# Mutating an antibody Fv against CutA

The target is the cation tolerance protein CutA from unclassified Candidatus Omnitrophota: MQGVVVLTTAPDLKSANAIAKSLVTQKLAACVSVRSGFVSTYSWKGKIEKSNETVLLIKTLKKKFQGVKKAIRAMHPYELPEIIALPMVEVSKEYLSWMAEAVG

The starting Fv, numbered sequentially along each chain, is: VH: QVQLQESGPGLVKPSETLSLTCTVSGYSISNNSIHGWIRQPPGKGLEWIGSILGGYYSYYNPSLKTRVTISVDTSKNQFSLKLSSVTAADTAVYYCARQRRPKPVFGGRADSALDIWGQGTMVTVSS VL: QSALTQPPSASGSPGQSVTISCTGTSSDIGDSNYVSWYQQHPGKAPKLMIYEDDERPSGVPDRFSGSKSGNTASLTVSGLQAEDEADYYCSSNERVLQLVFGGGTKLTVL

Co-folded model of the target and the binder:
Amino acid sequence: MQGVVVLTTAPDLKSANAIAKSLVTQKLAACVSVRSGFVSTYSWKGKIEKSNETVLLIKTLKKKFQGVKKAIRAMHPYELPEIIALPMVEVSKEYLSWMAEAVG
Amino acid sequence: QVQLQESGPGLVKPSETLSLTCTVSGYSISNNSIHGWIRQPPGKGLEWIGSILGGYYSYYNPSLKTRVTISVDTSKNQFSLKLSSVTAADTAVYYCARQRRPKPVFGGRADSALDIWGQGTMVTVSS
Amino acid sequence: QSALTQPPSASGSPGQSVTISCTGTSSDIGDSNYVSWYQQHPGKAPKLMIYEDDERPSGVPDRFSGSKSGNTASLTVSGLQAEDEADYYCSSNERVLQLVFGGGTKLTVL
Repeated sequence: MQGVVVLTTAPDLKSANAIAKSLVTQKLAACVSVRSGFVSTYSWKGKIEKSNETVLLIKTLKKKFQGVKKAIRAMHPYELPEIIALPMVEVSKEYLSWMAEAVG
Repeated sequence: QVQLQESGPGLVKPSETLSLTCTVSGYSISNNSIHGWIRQPPGKGLEWIGSILGGYYSYYNPSLKTRVTISVDTSKNQFSLKLSSVTAADTAVYYCARQRRPKPVFGGRADSALDIWGQGTMVTVSS
Repeated sequence: QSALTQPPSASGSPGQSVTISCTGTSSDIGDSNYVSWYQQHPGKAPKLMIYEDDERPSGVPDRFSGSKSGNTASLTVSGLQAEDEADYYCSSNERVLQLVFGGGTKLTVL
């Protein structure tokens, strides 16, 4: 049983909170942490661009990733949102058990 | 083939609720499309009223927010506008439209262009 | 004043070029927001002419072009034709689903 943190970004709290609620309600995530106030810097059409973002940290099991991805894409304002899974290389046994029960 | 069509009463009495429906053909609203309402008073400019993503969440023009509800009926492939407590100032042509989703995703930068418009329907608020 | 400022009118002769400006703040137009342009003939619905500052939808002639510098976006109509006589609106967004329009520019073809 492997835990993951799935990262995605949204343009604002309204969309981020809607996605977070949907993931937890559908038992696709045990917990979703949302934080605004991020600034992304990137190159776009030959220019350096900056955007304000809200980041979602989605704690779930690796086996849920496909469902999480599908749910995010259905609700996301962007056509091709970033969706990245990071493995939990270390996690307390009790917390992992709780996550497994929450997405059960 | 893709078409948006407004329908609803052309005359509404002051203090009542303006109610319009947009019927979508050529694609399904449940494909996470973004749809909006725009109005234009006679001889004046365009004013965005609000938008809804599928049936999930919506954004409203702050000046209208307390009076506006936009909703989706996926079974009929329609979305609707309700504007409460109307006055003569709400007399306008009302358009429904589809709003683009940005193709590549970088940060929070988003294109909100309205790529498909209905024909518009005139709504007059009068006694 | 609205968030986006356009000249109320513009004019040109057939075959000439006309540029319509749209000026806002850094929060409306600057590097963070895309600008769109709409053409509206009398009695008709608006038609999208430019999106993402400078992109044309399929079916829009390449004589319509958009640009942006600082807090000012521009629509240029080259090779002006009689059918280009219309009202032109710019629009910008502060967020994915929130829109603001300019006051509109009436383009007259002399």

All structures and outcomes here are computed predictions, with nothing measured in a lab.

## 1. Heavy 59 and 107, light 95

What happens on changing heavy tyrosine 59 to arginine, heavy glycine 107 to serine and light arginine 95 to lysine? Heavy Tyr59 hydrogen-bonds to target Asp12 and rests against Lys14, while the other two only graze the target.

The design comes out far behind the start in the prediction, with no reliable placement on CutA. Losing the tyrosine's contacts may matter, but no single mutation can be blamed.

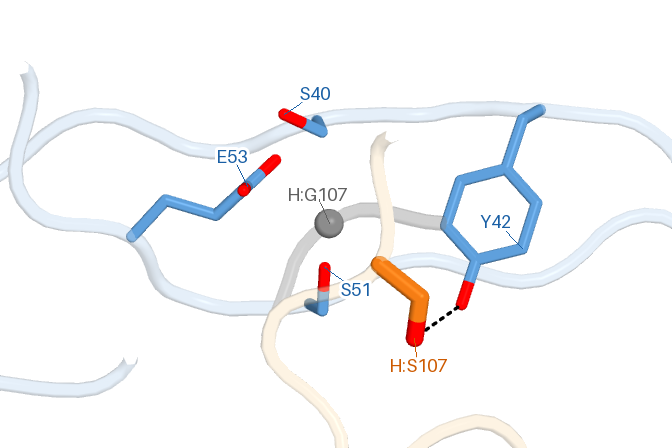
Heavy glycine 107 to serine near target Ser40, Tyr42, Ser51 and Glu53, with the old side chain gray, the new one orange and the target blue. Here and below, any dashes link polar atoms that lie close in one sampled model; the discussion ignores those that don't recur across predictions.

## 2. Heavy 34

How does heavy isoleucine 34 to aspartate fare? This CDR-H1 residue just brushes target Pro77.

It comes out far behind, and the predicted complex is uncertain. So faint a contact cannot explain this; perhaps the isoleucine supports the antibody's loops in a way a charged residue cannot.

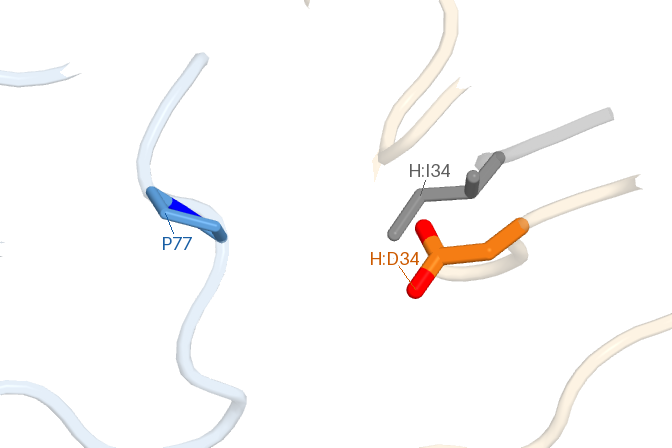
Heavy isoleucine 34 to aspartate near target Pro77.

## 3. Heavy 57 and 101, light 32

What about heavy tyrosine 57 to glutamate, heavy arginine 101 to histidine and light serine 32 to glycine? Heavy Tyr57 lies against the target's helical Lys14, Ser15 and Ala18 and hydrogen-bonds to the Met75 backbone. Heavy Arg101 bonds to the target backbone from His76 to Tyr78, and light Ser32 skims target Lys50.

The prediction puts this design far behind and finds no dependable pose. Either heavy mutation could remove an anchor, so the start remains the working design.

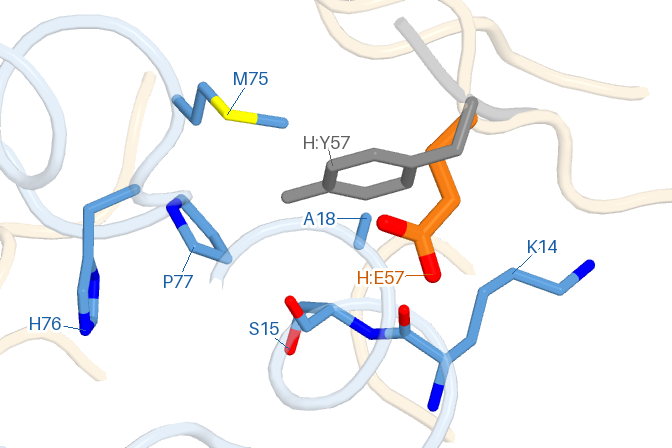
Heavy tyrosine 57 to glutamate, laid onto the earlier design's pose, with target Lys14, Ser15, Ala18 and Met75.

## 4. Heavy 105

What does heavy valine 105 to proline do? The valine, in CDR-H3, sits loosely beside target Leu80, Pro81 and Glu82.

The design comes out ahead in the prediction and becomes the working design. The proline packs against target Leu80 and makes a backbone-to-backbone hydrogen bond with Glu82. Its ring restricts the backbone, probably holding CDR-H3 in a shape that fits this target loop.

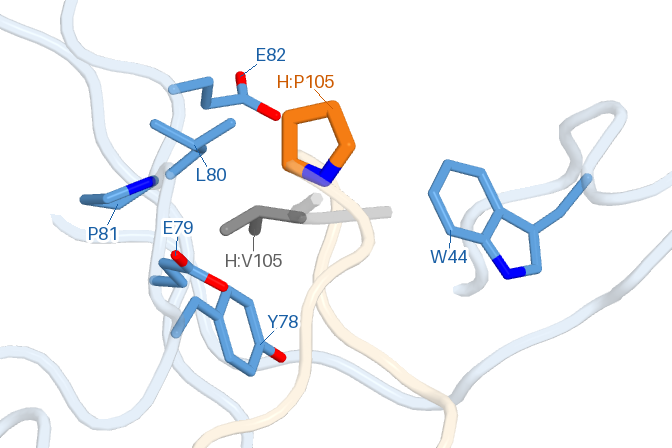
Heavy valine 105 to proline beside target Leu80, Pro81 and Glu82.

## 5. Heavy 32 and 104, light 31

What follows from heavy asparagine 32 to histidine, heavy proline 104 to glutamate and light aspartate 31 to proline? Heavy Asn32 touches target Ala74, heavy Pro104 leans on target Trp44, and light Asp31 has no lasting contact.

This combination comes out far behind in the prediction. The histidine and new proline only graze CutA, and heavy Leu53 loses target Met75. The glutamate hydrogen-bonds to target Tyr42 but sits near Glu49, so repulsion may contribute.

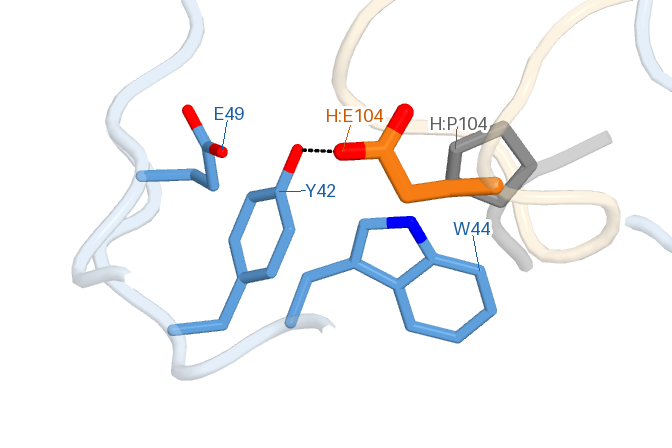
Heavy proline 104 to glutamate with target Tyr42, Trp44 and Glu49.

## 6. Heavy 53

What is the effect of heavy leucine 53 to threonine? This CDR-H2 leucine nestles against target Met75 and Pro77.

The design falls behind in the prediction. Threonine scarcely reaches Met75, and heavy Arg101 loses its bond to the target's Tyr78 backbone. A shorter, more polar side chain probably covers this nonpolar patch poorly.

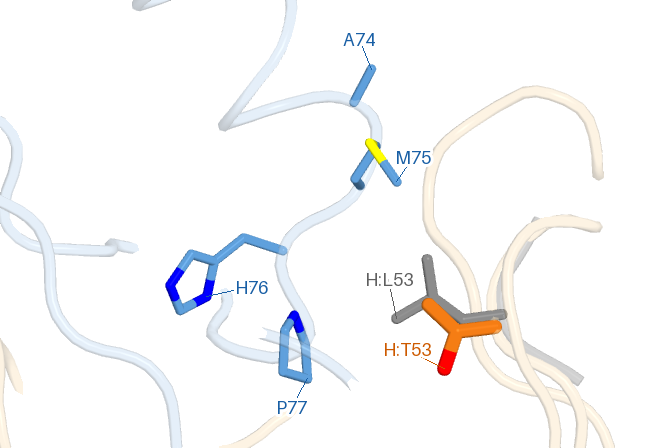
Heavy leucine 53 to threonine beside target Met75 and Pro77.

## 7. Heavy 106

How does the interface respond to heavy phenylalanine 106 to histidine? The phenylalanine rests on Tyr42, in a target strand.

Histidine comes out ahead in the prediction and joins the working design. It keeps target Tyr42, hydrogen-bonds to Thr9 and Glu53, packs against Ser40 and Glu82, and forms backbone hydrogen bonds with Ser51 and Tyr78, although heavy Gly107 loses its bond to Tyr42. These hydroxyl and acidic groups likely suit a ring that can hydrogen-bond as well as pack.

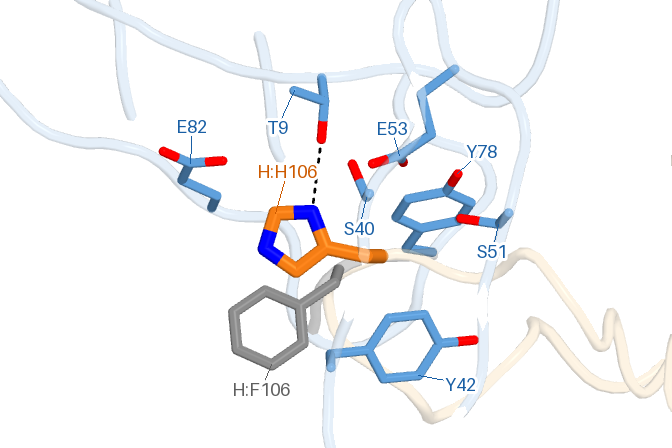
Heavy phenylalanine 106 to histidine among target Thr9, Ser40, Tyr42, Glu53 and Glu82.

## 8. Heavy 104

Where does heavy proline 104 to glutamine lead? The proline now lies against target Tyr42 and Trp44.

The design comes out about level in the prediction, and proline stays. Glutamine covers the same rings, though light Glu52 and Asp54 lose bonds to target Lys45. Proline itself seems inessential here.

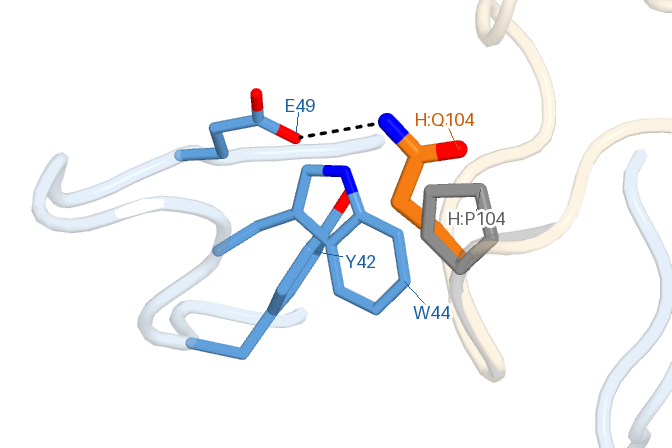
Heavy proline 104 to glutamine with target Tyr42, Trp44 and Glu49.

## 9. Heavy 56 and 102, light 52

What comes of heavy tyrosine 56 to leucine, heavy proline 102 to tyrosine and light glutamate 52 to phenylalanine? Heavy Tyr56 covers target Ala74 and Met75. Heavy Pro102 touches target Tyr78 and pairs backbones with Glu79, while light Glu52 salt-bridges to target Lys45.

The design lands far behind in the prediction, without a trustworthy pose. Phenylalanine cannot make the salt bridge, but changed packing at either heavy position could also be responsible.

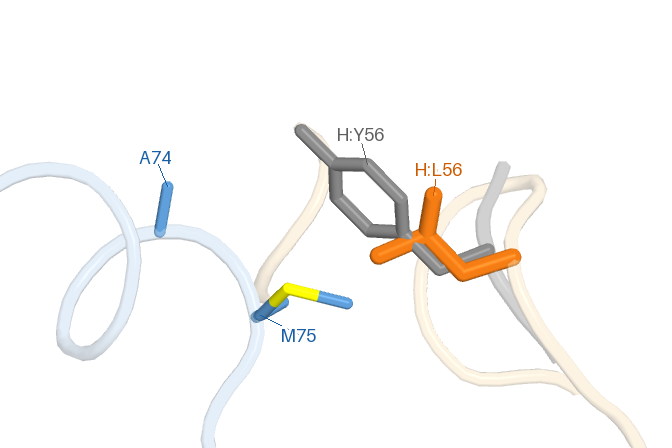
Heavy tyrosine 56 to leucine beside target Ala74 and Met75.

## 10. Heavy 58

What does the prediction make of heavy serine 58 to valine? The serine has a backbone hydrogen bond with target Lys14.

Valine comes out behind. That bond survives and heavy Tyr57 gains contact with target Pro77, so the contacts leave the setback unexplained.

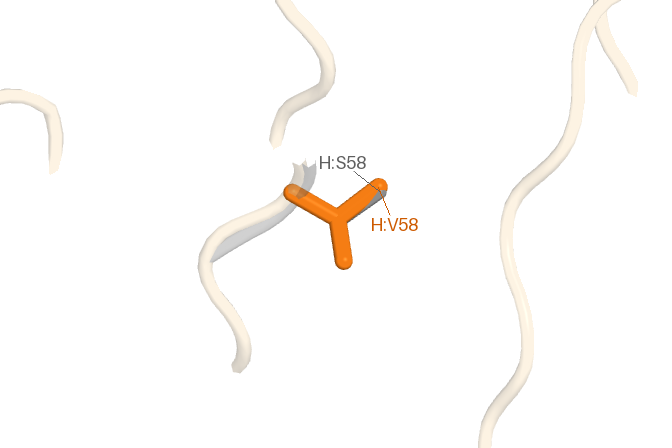
Heavy serine 58 to valine, with no target residue close enough to draw.

## 11. Heavy 107

How does heavy glycine 107 to arginine compare? The glycine lightly touches target Tyr42 and Tyr78.

In the prediction, this design comes out behind. Despite a new backbone hydrogen bond with target Tyr78, heavy His106 loses its bond to target Thr9, heavy Lys103 leaves target Trp44, and light Glu52 loses its backbone bond with target Lys45. Adding a side chain here may displace the loop.

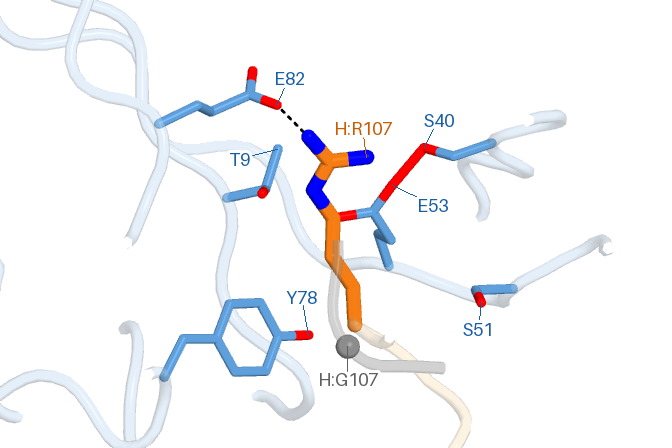
Heavy glycine 107 to arginine near target Thr9, Glu53, Tyr78 and Glu82.

## 12. Heavy 58, 101 and 102

What results from heavy serine 58 to alanine, arginine 101 to glycine and proline 102 to valine? The serine bonds to target Lys14, and the proline meets target Tyr78 and Glu79. The arginine bonds to the target's His76 backbone and lies along Pro77 and Glu79.

The design comes out far behind in the prediction. Alanine and valine preserve their predecessors' contacts, while glycine keeps none, and light-chain bonds to target Lys45 also go. Losing the arginine is the likeliest cause, though it is not isolated here.

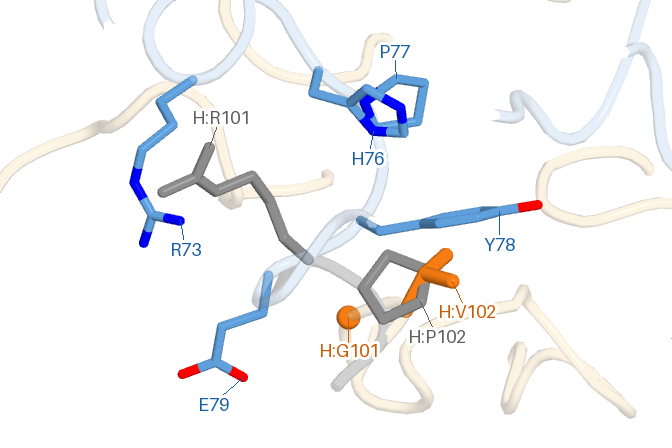
Heavy arginine 101 to glycine and proline 102 to valine along target His76 to Glu79.

## 13. Heavy 109

What happens with heavy arginine 109 to asparagine? The arginine salt-bridges to target Glu49 and hydrogen-bonds to the Lys50 backbone.

The prediction has the two about even, and the working design keeps arginine. Asparagine makes no persistent contact, which suggests that this salt bridge adds little.

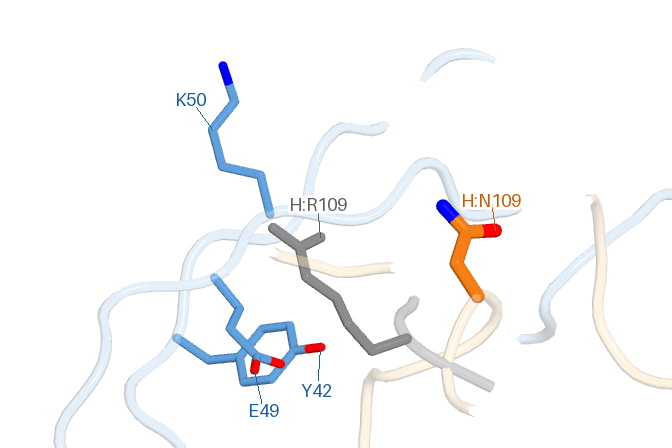
Heavy arginine 109 to asparagine near target Glu49 and Lys50.

## 14. Heavy 58 and 107, light 54

What about heavy serine 58 to asparagine, heavy glycine 107 to aspartate and light aspartate 54 to serine? The old residues respectively bond to target Lys14, brush Tyr42 and Tyr78, and salt-bridge to Lys45.

Together they come out far behind in the prediction. The asparagine keeps its backbone bond and the new aspartate bonds to target Tyr42, but the light-chain salt bridge disappears. That loss may contribute, as may placing an acid beside the target's acidic residues.

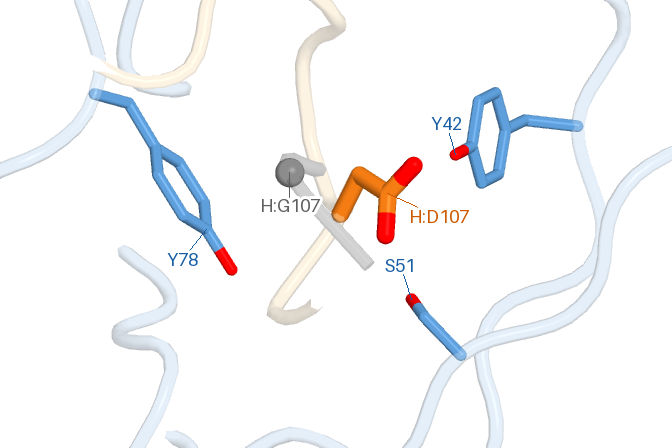
Heavy glycine 107 to aspartate with target Tyr42, Ser51 and Tyr78.

## 15. Heavy 101

What does heavy arginine 101 to isoleucine do? The arginine reaches along target Pro77 and Glu79 to bond with the His76 backbone.

This design comes out far behind, with no convincing predicted complex. Isoleucine is shorter and its side chain cannot donate a hydrogen bond, so the site probably needs reach and a donor.

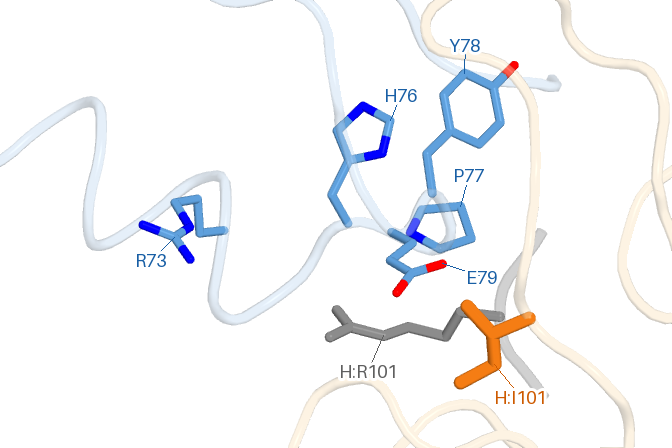
Heavy arginine 101 to isoleucine beside target His76, Pro77 and Glu79.

## 16. Heavy 101 and 103, light 32

How do heavy arginine 101 to lysine, heavy lysine 103 to arginine and light serine 32 to asparagine fare? Heavy Arg101 holds the target's His76 backbone, heavy Lys103 touches target Trp44 and Glu79, and light Ser32 has no stable contact.

The design comes out ahead in the prediction, and all three mutations enter the working design. Heavy Lys101 keeps the His76 bond and packs from Pro77 to Glu79, while light Asn32 gains a hydrogen bond to the target's Lys50 backbone. Heavy Arg103 stays on Trp44, though near the like-charged target Lys45, and heavy Arg109 loses its salt bridge. The added contacts may explain the gain, but no mutation can be credited alone.

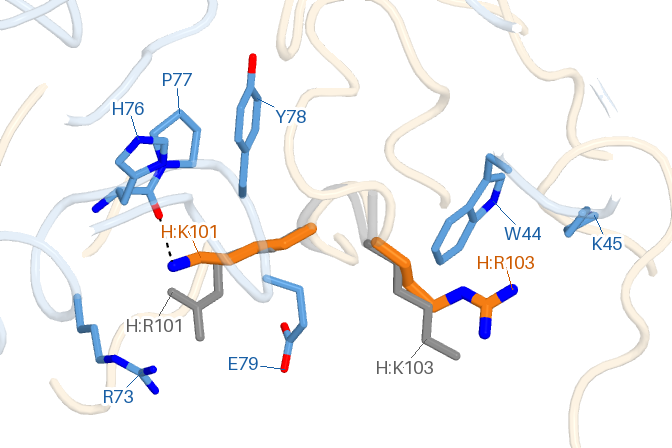
Heavy arginine 101 to lysine and lysine 103 to arginine with target Trp44, Lys45 and His76 to Glu79.

## 17. Heavy 101

What follows from heavy lysine 101 to isoleucine? The lysine bonds to the target's His76 backbone and lies against Pro77, Tyr78 and Glu79.

Isoleucine again comes out far behind in the prediction and yields no reliable pose. This supports a need for the long, positively charged donor that lysine and arginine share.

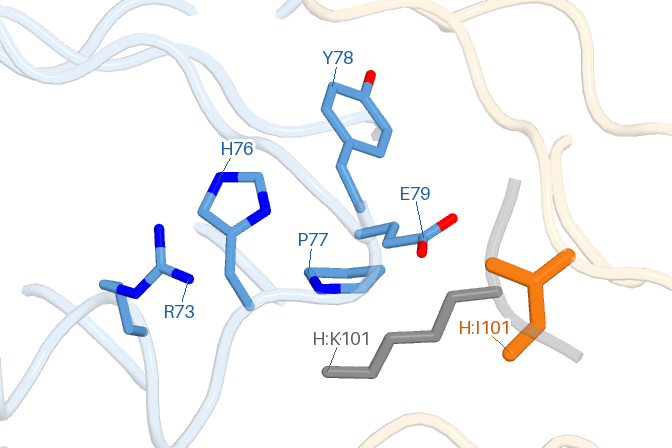
Heavy lysine 101 to isoleucine beside target His76 to Glu79.

## What CutA wants from a binder

Design 16 is the best overall, far ahead of the start and with a confidently predicted interface. It carries heavy Lys101, Arg103, Pro105 and His106 and light Asn32: VH: QVQLQESGPGLVKPSETLSLTCTVSGYSISNNSIHGWIRQPPGKGLEWIGSILGGYYSYYNPSLKTRVTISVDTSKNQFSLKLSSVTAADTAVYYCARQRKPRPPHGGRADSALDIWGQGTMVTVSS VL: QSALTQPPSASGSPGQSVTISCTGTSSDIGDNNYVSWYQQHPGKAPKLMIYEDDERPSGVPDRFSGSKSGNTASLTVSGLQAEDEADYYCSSNERVLQLVFGGGTKLTVL

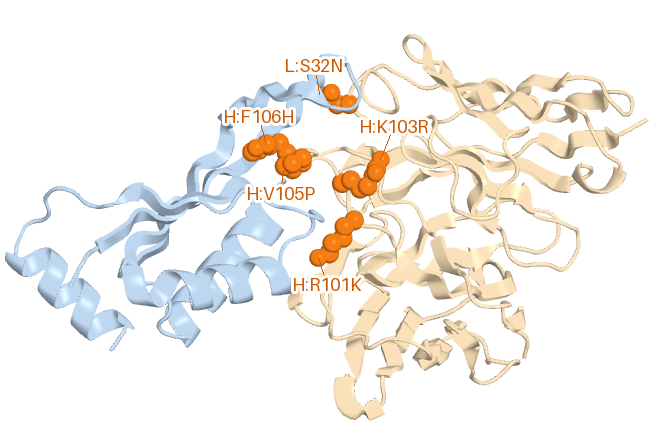
The final complex, with the target pale blue, the binder pale orange and side chains that differ from the start as orange spheres.

The predictions favor a long, positive side chain at heavy 101 to meet the target's His76 backbone. They favor proline over valine at heavy 105, and histidine over phenylalanine at heavy 106, among target Thr9, Tyr42 and Glu53. Target Met75 and Pro77 suit a nonpolar leucine at heavy 53.

The best model also uses heavy Tyr56, Tyr57 and Tyr59 against the target's helices and Asp12, and light Glu52, Asp54 and Glu55 around target Lys45, though none was mutated alone. Heavy 104 tolerates glutamine, and heavy 109 asparagine.

The predictions argue against isoleucine at heavy 101, aspartate at heavy 34 and threonine at heavy 53. They also favor keeping heavy Ser58 and Gly107, since every design that replaces either comes out behind.